Researcher: A loop valine, ringed by nanobody side chains, marks this site on a bacterial pyrimidine/purine nucleoside phosphorylase.

The target is: MSEPTSTYANVTLDPRANVYFDGKCVSHNFHLADGTRKSAGVILPATLNFGTVAPEVMELHSGACRVRLAGGEDWTSYGAGDSFSVPGDSSFDIEVTEAVSYVCHYG

The starting nanobody is: QVQLQESGGGLVQPGGSLTLSCAASGYTFKYFGMGWFRQAPGKENEGVAAISRKDGSTTYADSVKGRFTISRDNAKDTVYLRMNSLKPEDTAIYYCASSPGDTVTPSNAAYWGQGTQVTVSS

Modelled complex:
């Protein structure tokens, strides 16, 4: 079976990891040739909350979680191949039940 | 864009006190962990104090426990560091930092201020 189509070639990767919540979430920033910043990371099973500055799209490549946006009460489930959007100047809760691999898009 | 601006640094005698302020703008301050770091000449950046955005719980470097107090005022988008019983070893540039996680650490700070100099000298 072929792998998912999403890959990133010829990027500038920052080798210093971002480490959140004592290692429950780890990510690396990278930049496309045009300077666009993204991050790729893993969230281990846990319930975490993140603040946002810019709007974010969380593109999931593996795992299982559910997400609740600030100001809302409802949880929505997501897995591999799904994406969810988070407003800027906000926050979201993420409850991970199977380790999630993701790419975060900003803007 | 996100800005963190420190103020309140200066020259103080050993045993004296200073309060640093860090005013945040360009984002929603209450969703972020905040903290203070310092860098003395020739030394690596070190964490001094951090305050959680969730419950206001605090952590401190061992070298400042009992002397320094971090606090935040979400209504003013400001984090403070009250420094008492200052020692020459506290001389450093002090930086405010912000993290999208619950608290800030050297490995998750996303935004940094420009720094304010604190000099403890007779």
């Amino acid at each position: 079976m072929s792998e998912p189509t999403s890959t990133y070639a010829n990027v500038t990767l920052d080798p210093r990891a971002n480490v959140y919540f004592d290692g429950k979430c780890v990510s690396h920033n990278f930049h496309l040739a045009d300077g666009t910043r993204k991050s790729a990371g893993v969230i281990l099973p846990a319930t975490l909350n993140f603040g946002t500055v810019a709007p974010e799209v969380m593109e999931l490549h593996s795992g299982a979680c559910r997400v609740r946006l600030a100001g809302g009460e409802d949880w929505t489930s997501y897995g591999a191949g799904d994406s969810f959007s988070v407003p800027g100047d906000s926050s979201f809760d993420i409850e991970v039940t199977e380790a999630v691999s993701y790419v975060c898009h900003y803007g | 864009q996100v800005q963190l601006q420190e103020s309140g640094g200066g020259l103080v005698q050993p045993g004296g006190s200073l309060t640093l302020s860090c005013a945040a703008s360009g984002y929603t301050f209450k969703y972020f962990g905040m903290g203070w770091f310092r860098q003395a000449p020739g030394k690596e950046n070190e964490g001094v104090a951090a305050i959680s955005r969730k419950d206001g719980s605090t952590t401190y470097a061992d070298s400042v426990k009992g002397r320094f107090t971090i606090s935040r005022d979400n209504a003013k988008d400001t984090v403070y560091l009250r420094m008492n019983s200052l020692k020459p070893e506290d001389t450093a540039i002090y930086y405010c930092a912000s993290s999208p996680g619950d608290t800030v650490t050297p490995s998750n700070a996303a935004y940094w201020g420009q720094g304010t100099q604190v000099t403890v000298s007779s």

How do they meet?

Modeller: All structures and outcomes here are computed, and none has been measured. Numbering runs sequentially along each chain, without an antibody scheme. That valine is the target's V53, surrounded by the binder's V2, Y27, F32 and Y111. In CDR1, T28 and Y31 lie against the target's D89 to S91 stretch. In CDR2, R53 hydrogen-bonds to target N49. In CDR3, P100 and S107 pair their backbones with target G51 and V19, respectively.

Researcher: Take the best design so far as the parent for each mutant. Is complex formation favoured or disfavoured by G26S?

Modeller: Disfavoured, by prediction. This CDR1 glycine grazes target V53 and D89, while serine grazes only D89, and the binder's T28 rearranges its hydrogen bonds to D89. The loop may need glycine's backbone freedom.

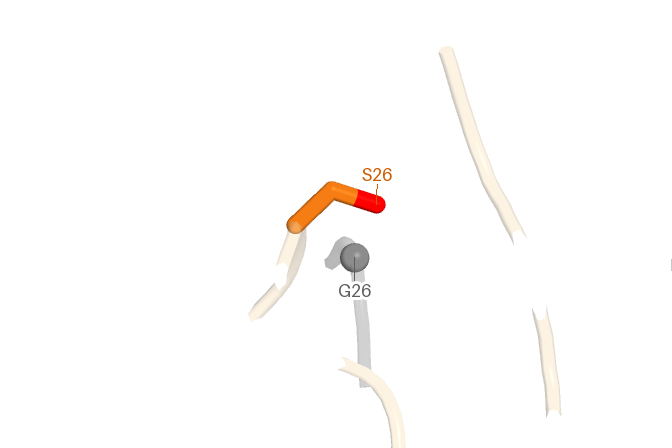
G26S is shown with the old residue gray and the new one orange; target residues, blue in other close-ups, are too distant to appear. Dashes in these pictures mark polar contacts in a single prediction; the description keeps to bonds found in a majority of the models.

Researcher: Is R53H likely to hurt the interaction?

Modeller: No, it is predicted to help, and this mutant becomes the parent. The CDR2 arginine rests against target N49 and hydrogen-bonds to both its backbone and side chain. Histidine keeps just the side-chain bond. Reduced contact doesn't explain a gain, though a shorter side chain may cost less to hold still.

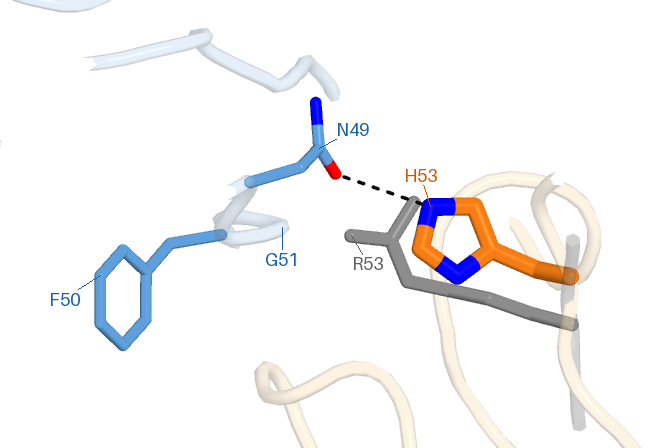
R53H is shown with target N49, F50 and G51.

Researcher: Is Y27K harmful or helpful?

Modeller: Harmful, the prediction says. The CDR1 tyrosine lies against target V53, whereas lysine only brushes target D89, and binder T28 loses its hydrogen bond to that residue's backbone. A charged side chain is probably a poor partner for the nonpolar valine.

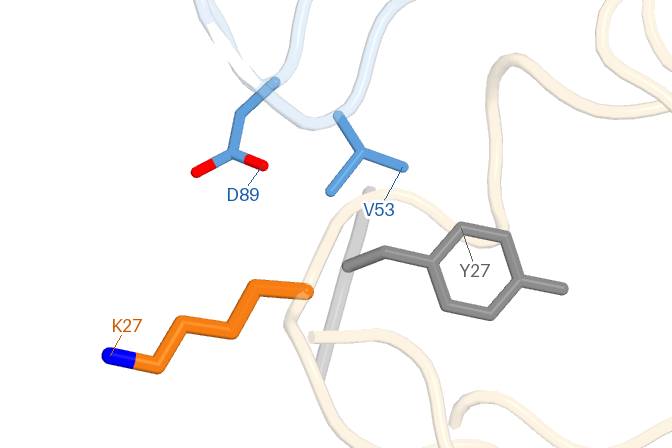
Y27K is shown with target V53 and D89.

Researcher: Would Y27I strengthen the binder's grip?

Modeller: No, the modelled grip weakens. Isoleucine is nonpolar, but it scarcely reaches target V53, where tyrosine sits snugly. Hydrophobicity alone seems insufficient here.

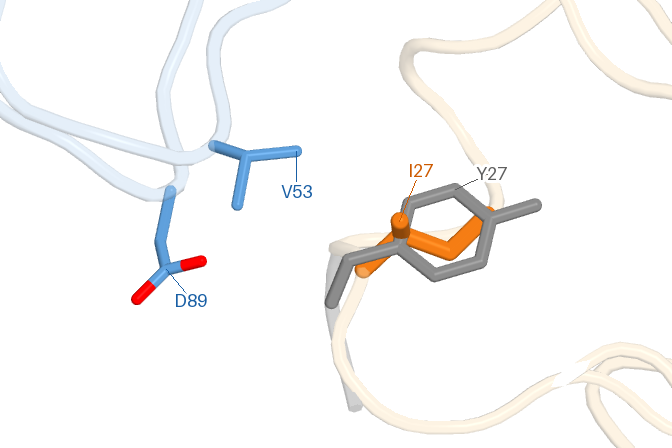
Y27I appears beside target V53 and D89.

Researcher: Predict the consequence of P100Y for target engagement.

Modeller: Weaker engagement is expected. The backbone bond from this CDR3 position to target G51 survives, but the side chain leaves target Y20 for V53. Proline's fit against the aromatic ring, or its stiffening of the loop, may be worth more than the new contact.

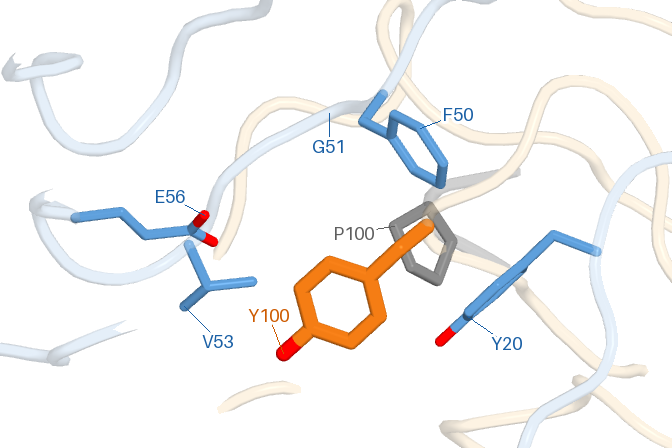
P100Y is shown with target Y20, F50, G51, V53 and E56.

Researcher: What does D102G do to binding?

Modeller: It strengthens predicted binding and joins R53H in the parent. The CDR3 aspartate presses on target F21, which glycine hardly touches. Removing a charge from beside a nonpolar ring plausibly saves the cost of stripping away its water. The gain comes even though binder T28 loses its bond to the target's D89 backbone.

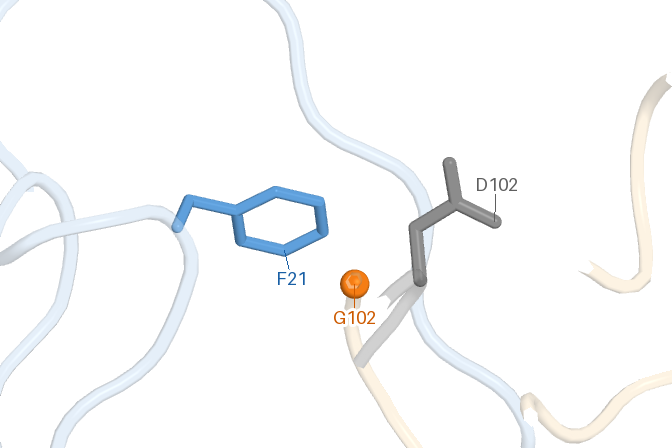
D102G appears beside target F21.

Researcher: Is complex formation favoured or disfavoured by G26L/Y111F?

Modeller: Disfavoured, as computed. Leucine gives up glycine's faint contact with target V53, while phenylalanine in CDR3 still leans on that valine as tyrosine does. The binder's T28 backbone gains a bond to target D89. Given G26S, losing glycine is a reasonable suspect, but neither swap is isolated.

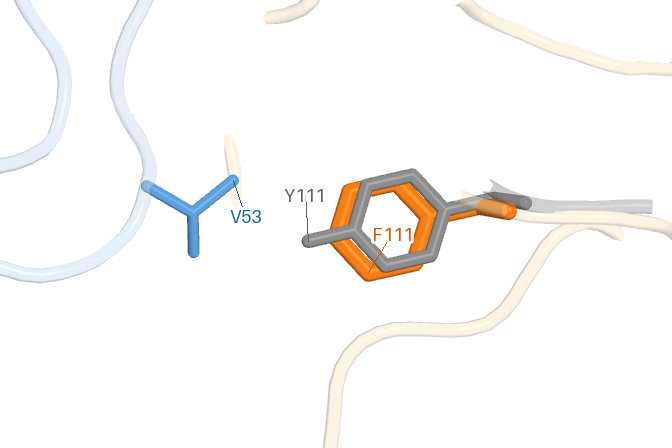
The Y111F swap is shown with target V53.

Researcher: Is K54L likely to hurt the interaction?

Modeller: No, the predicted interaction stays about the same, so the parent keeps lysine. This CDR2 position trades a glancing contact with target D93 for packing against target N49, apparently to no net benefit.

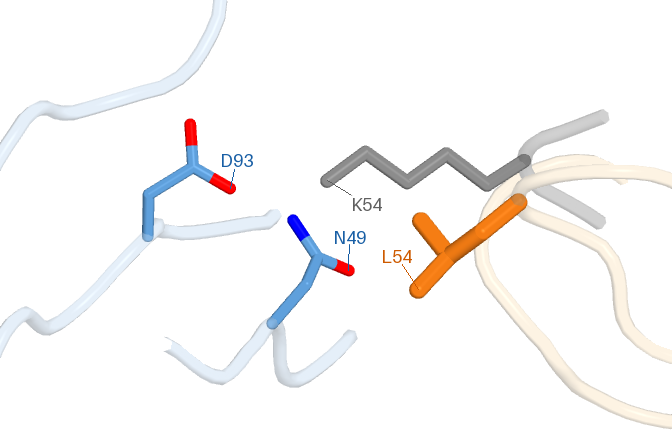
K54L is shown with target N49 and D93.

Researcher: Is G101R harmful or helpful?

Modeller: Very harmful, by prediction. This CDR3 glycine sits lightly against target Y20, F21, N49 and F50. The mutant cannot be placed reliably on the target, so its contacts are unknown. There is probably no room for arginine among those residues.

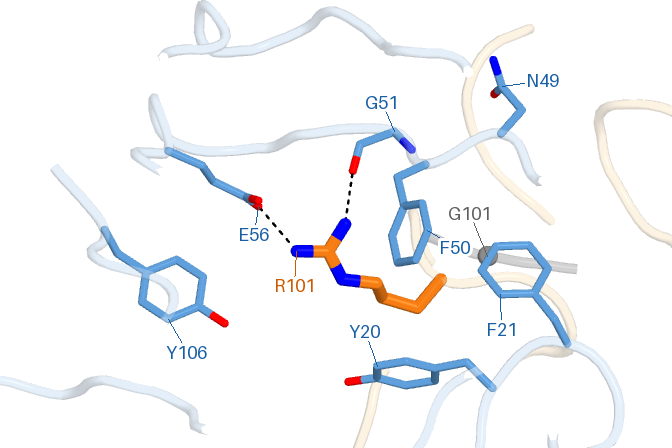
G101R is shown with target residues including Y20, F21, N49 and F50.

Researcher: Would H53N/S99T strengthen the grip?

Modeller: Yes, modelled binding strengthens, and both swaps enter the parent. In CDR2, asparagine only skims target N49, giving up histidine's hydrogen bond. In CDR3, threonine grazes target Y20 just as serine does. These contacts don't explain the gain, and neither swap can take the credit alone. In this new parent, binder K54 forms a salt bridge with target D93.

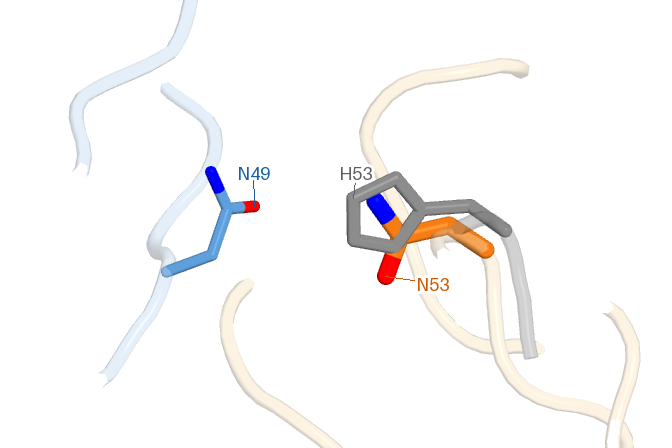
The H53N swap appears beside target N49.

Researcher: Predict the consequence of F32M/T105A for engagement.

Modeller: Engagement is expected to weaken. The CDR1 phenylalanine spans target G51, T52 and V53, and methionine misses T52. In CDR3, alanine loses threonine's light touch on target V19. The K54 salt bridge also goes, although binder Y27 and T28 gain contacts with target D89, and binder N53 bonds to target N49. A flat ring may cover this strand better, but the swaps' effects can't be separated.

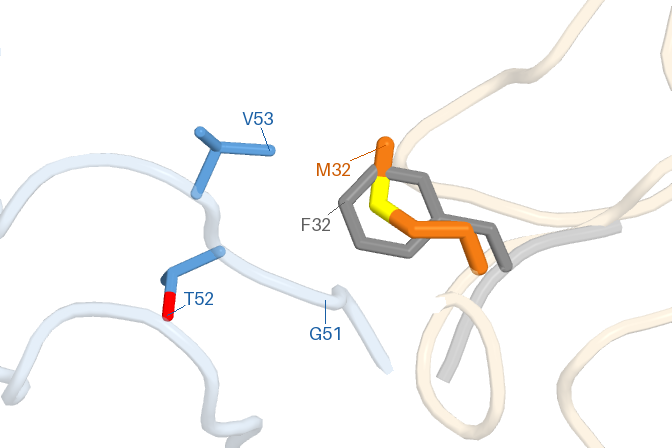
The F32M swap is shown with target G51, T52 and V53.

Researcher: What does G26M/Y111V do to binding?

Modeller: It greatly weakens predicted binding. Neither new residue holds a steady contact, so target V53 loses both the tyrosine's packing and the glycine's faint touch. Binder K54 also shifts from target D93 to F21. Valine is probably too short to replace the ring, though the methionine may share the blame.

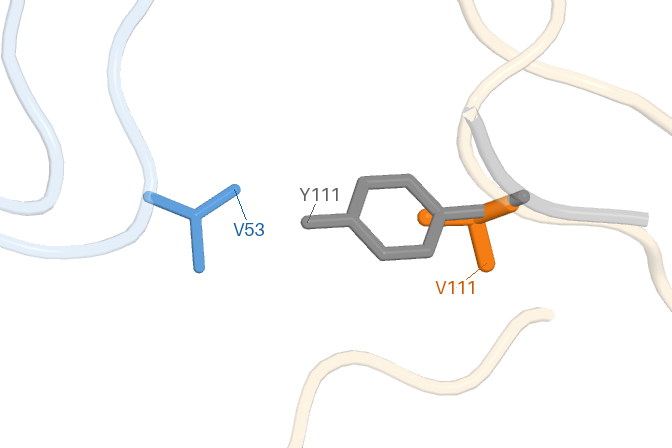
The Y111V swap appears beside target V53.

Researcher: Is complex formation favoured or disfavoured by Y31L?

Modeller: Disfavoured, in the prediction. The CDR1 tyrosine stretches across target D89, S90 and S91, while leucine covers only S90, and the binder's K54 salt bridge is lost. A broad ring with a polar tip seems better suited to this polar stretch.

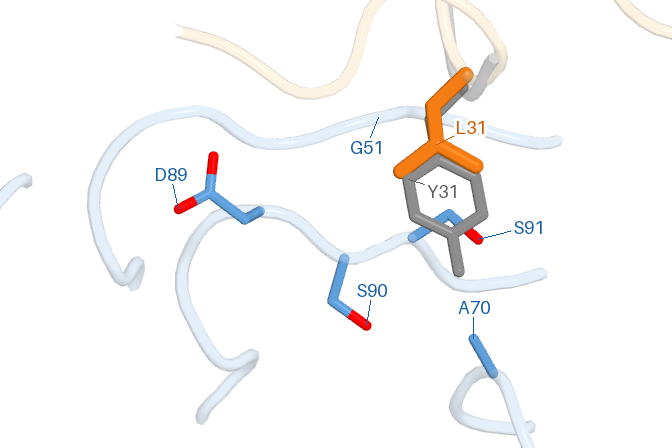
Y31L is shown with target G51, A70, D89, S90 and S91.

Researcher: Is Y27L likely to hurt the interaction?

Modeller: No, the computed interaction is about unchanged, and tyrosine stays. Leucine trades firm packing on target V53 for light contact with V53 and D89, while binder T28 regains its bond to the D89 backbone. That bond may compensate, as it is no new gain for isoleucine, though the two mutants have different parents.

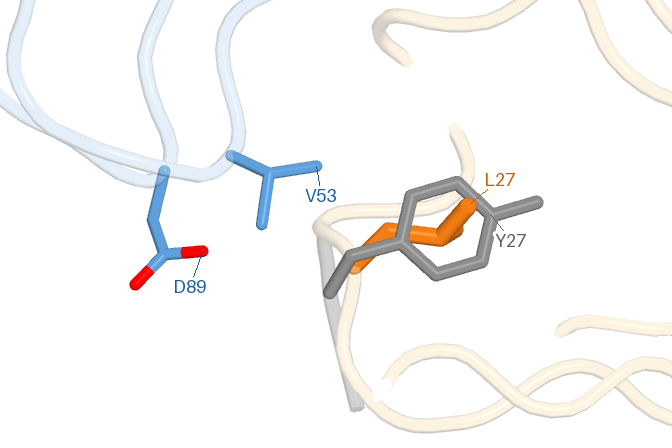
Y27L is shown with target V53 and D89.

Researcher: Is K54I harmful or helpful?

Modeller: Neither, by prediction, so lysine remains. Isoleucine exchanges the salt bridge with target D93 for packing against target F21, and binder P100 settles against target G51. The bridge thus looks replaceable, which cautions against blaming its loss alone in other mutants.

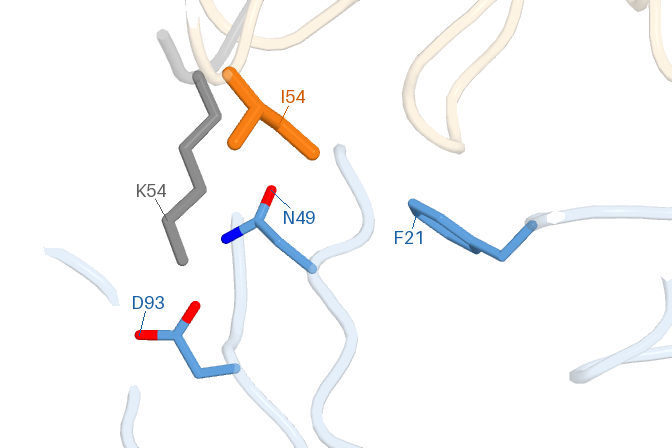
K54I is shown with target F21, N49 and D93.

Researcher: Would P100D/G101D strengthen the grip?

Modeller: No, the predicted grip is far weaker, with no trustworthy arrangement of the complex. In the parent, proline rests on target Y20 and bonds to the G51 backbone, while glycine lies close to target Y20, F21, N49 and F50. Adjacent negative charges probably suit this tight aromatic patch poorly, though either swap could be responsible.

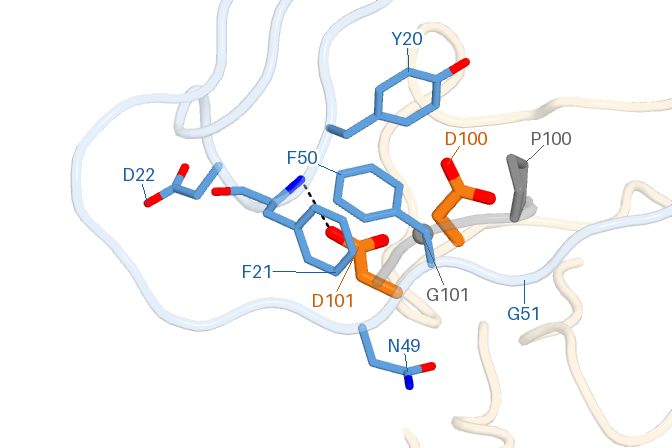
P100D/G101D is shown with target Y20, F21, D22, N49, F50 and G51.

Researcher: Which design comes out best overall?

Modeller: The one carrying R53N/S99T/D102G, which is predicted to bind far better than the start.

Its sequence is: QVQLQESGGGLVQPGGSLTLSCAASGYTFKYFGMGWFRQAPGKENEGVAAISNKDGSTTYADSVKGRFTISRDNAKDTVYLRMNSLKPEDTAIYYCASTPGGTVTPSNAAYWGQGTQVTVSS

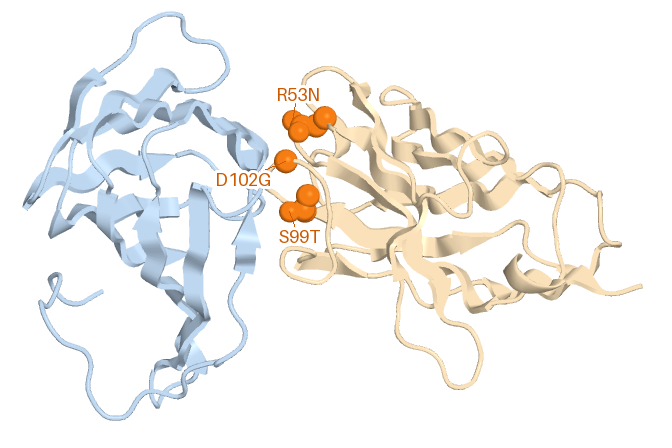
The whole final complex shows the target in pale blue, the binder in pale orange and the side chains that differ from the start as orange spheres.

Researcher: What does this target want from a binder?

Modeller: The predictions favour nonpolar cover around target V53, supplied by binder V2, Y27, F32 and Y111. Rings look preferable at 32 and 111, though that evidence comes from paired swaps. Position 27 tolerates leucine, but fares worse with isoleucine or lysine. Binder Y31 suits the target's D89 to S91 stretch.

In CDR3, they favour proline at 100 against target Y20 and G51, glycine at 101, and glycine over aspartate at 102 beside target F21. Binder S107 and N108 hydrogen-bond to the target's V19 backbone, although no swap probes them. In CDR2, a polar residue smaller than arginine does well at 53, and 54 accepts lysine or an aliphatic side chain.

They argue against replacing binder G26, trading the rings at 31, 32 and 111 for aliphatic side chains and, especially, putting bulk or charge at 100 and 101.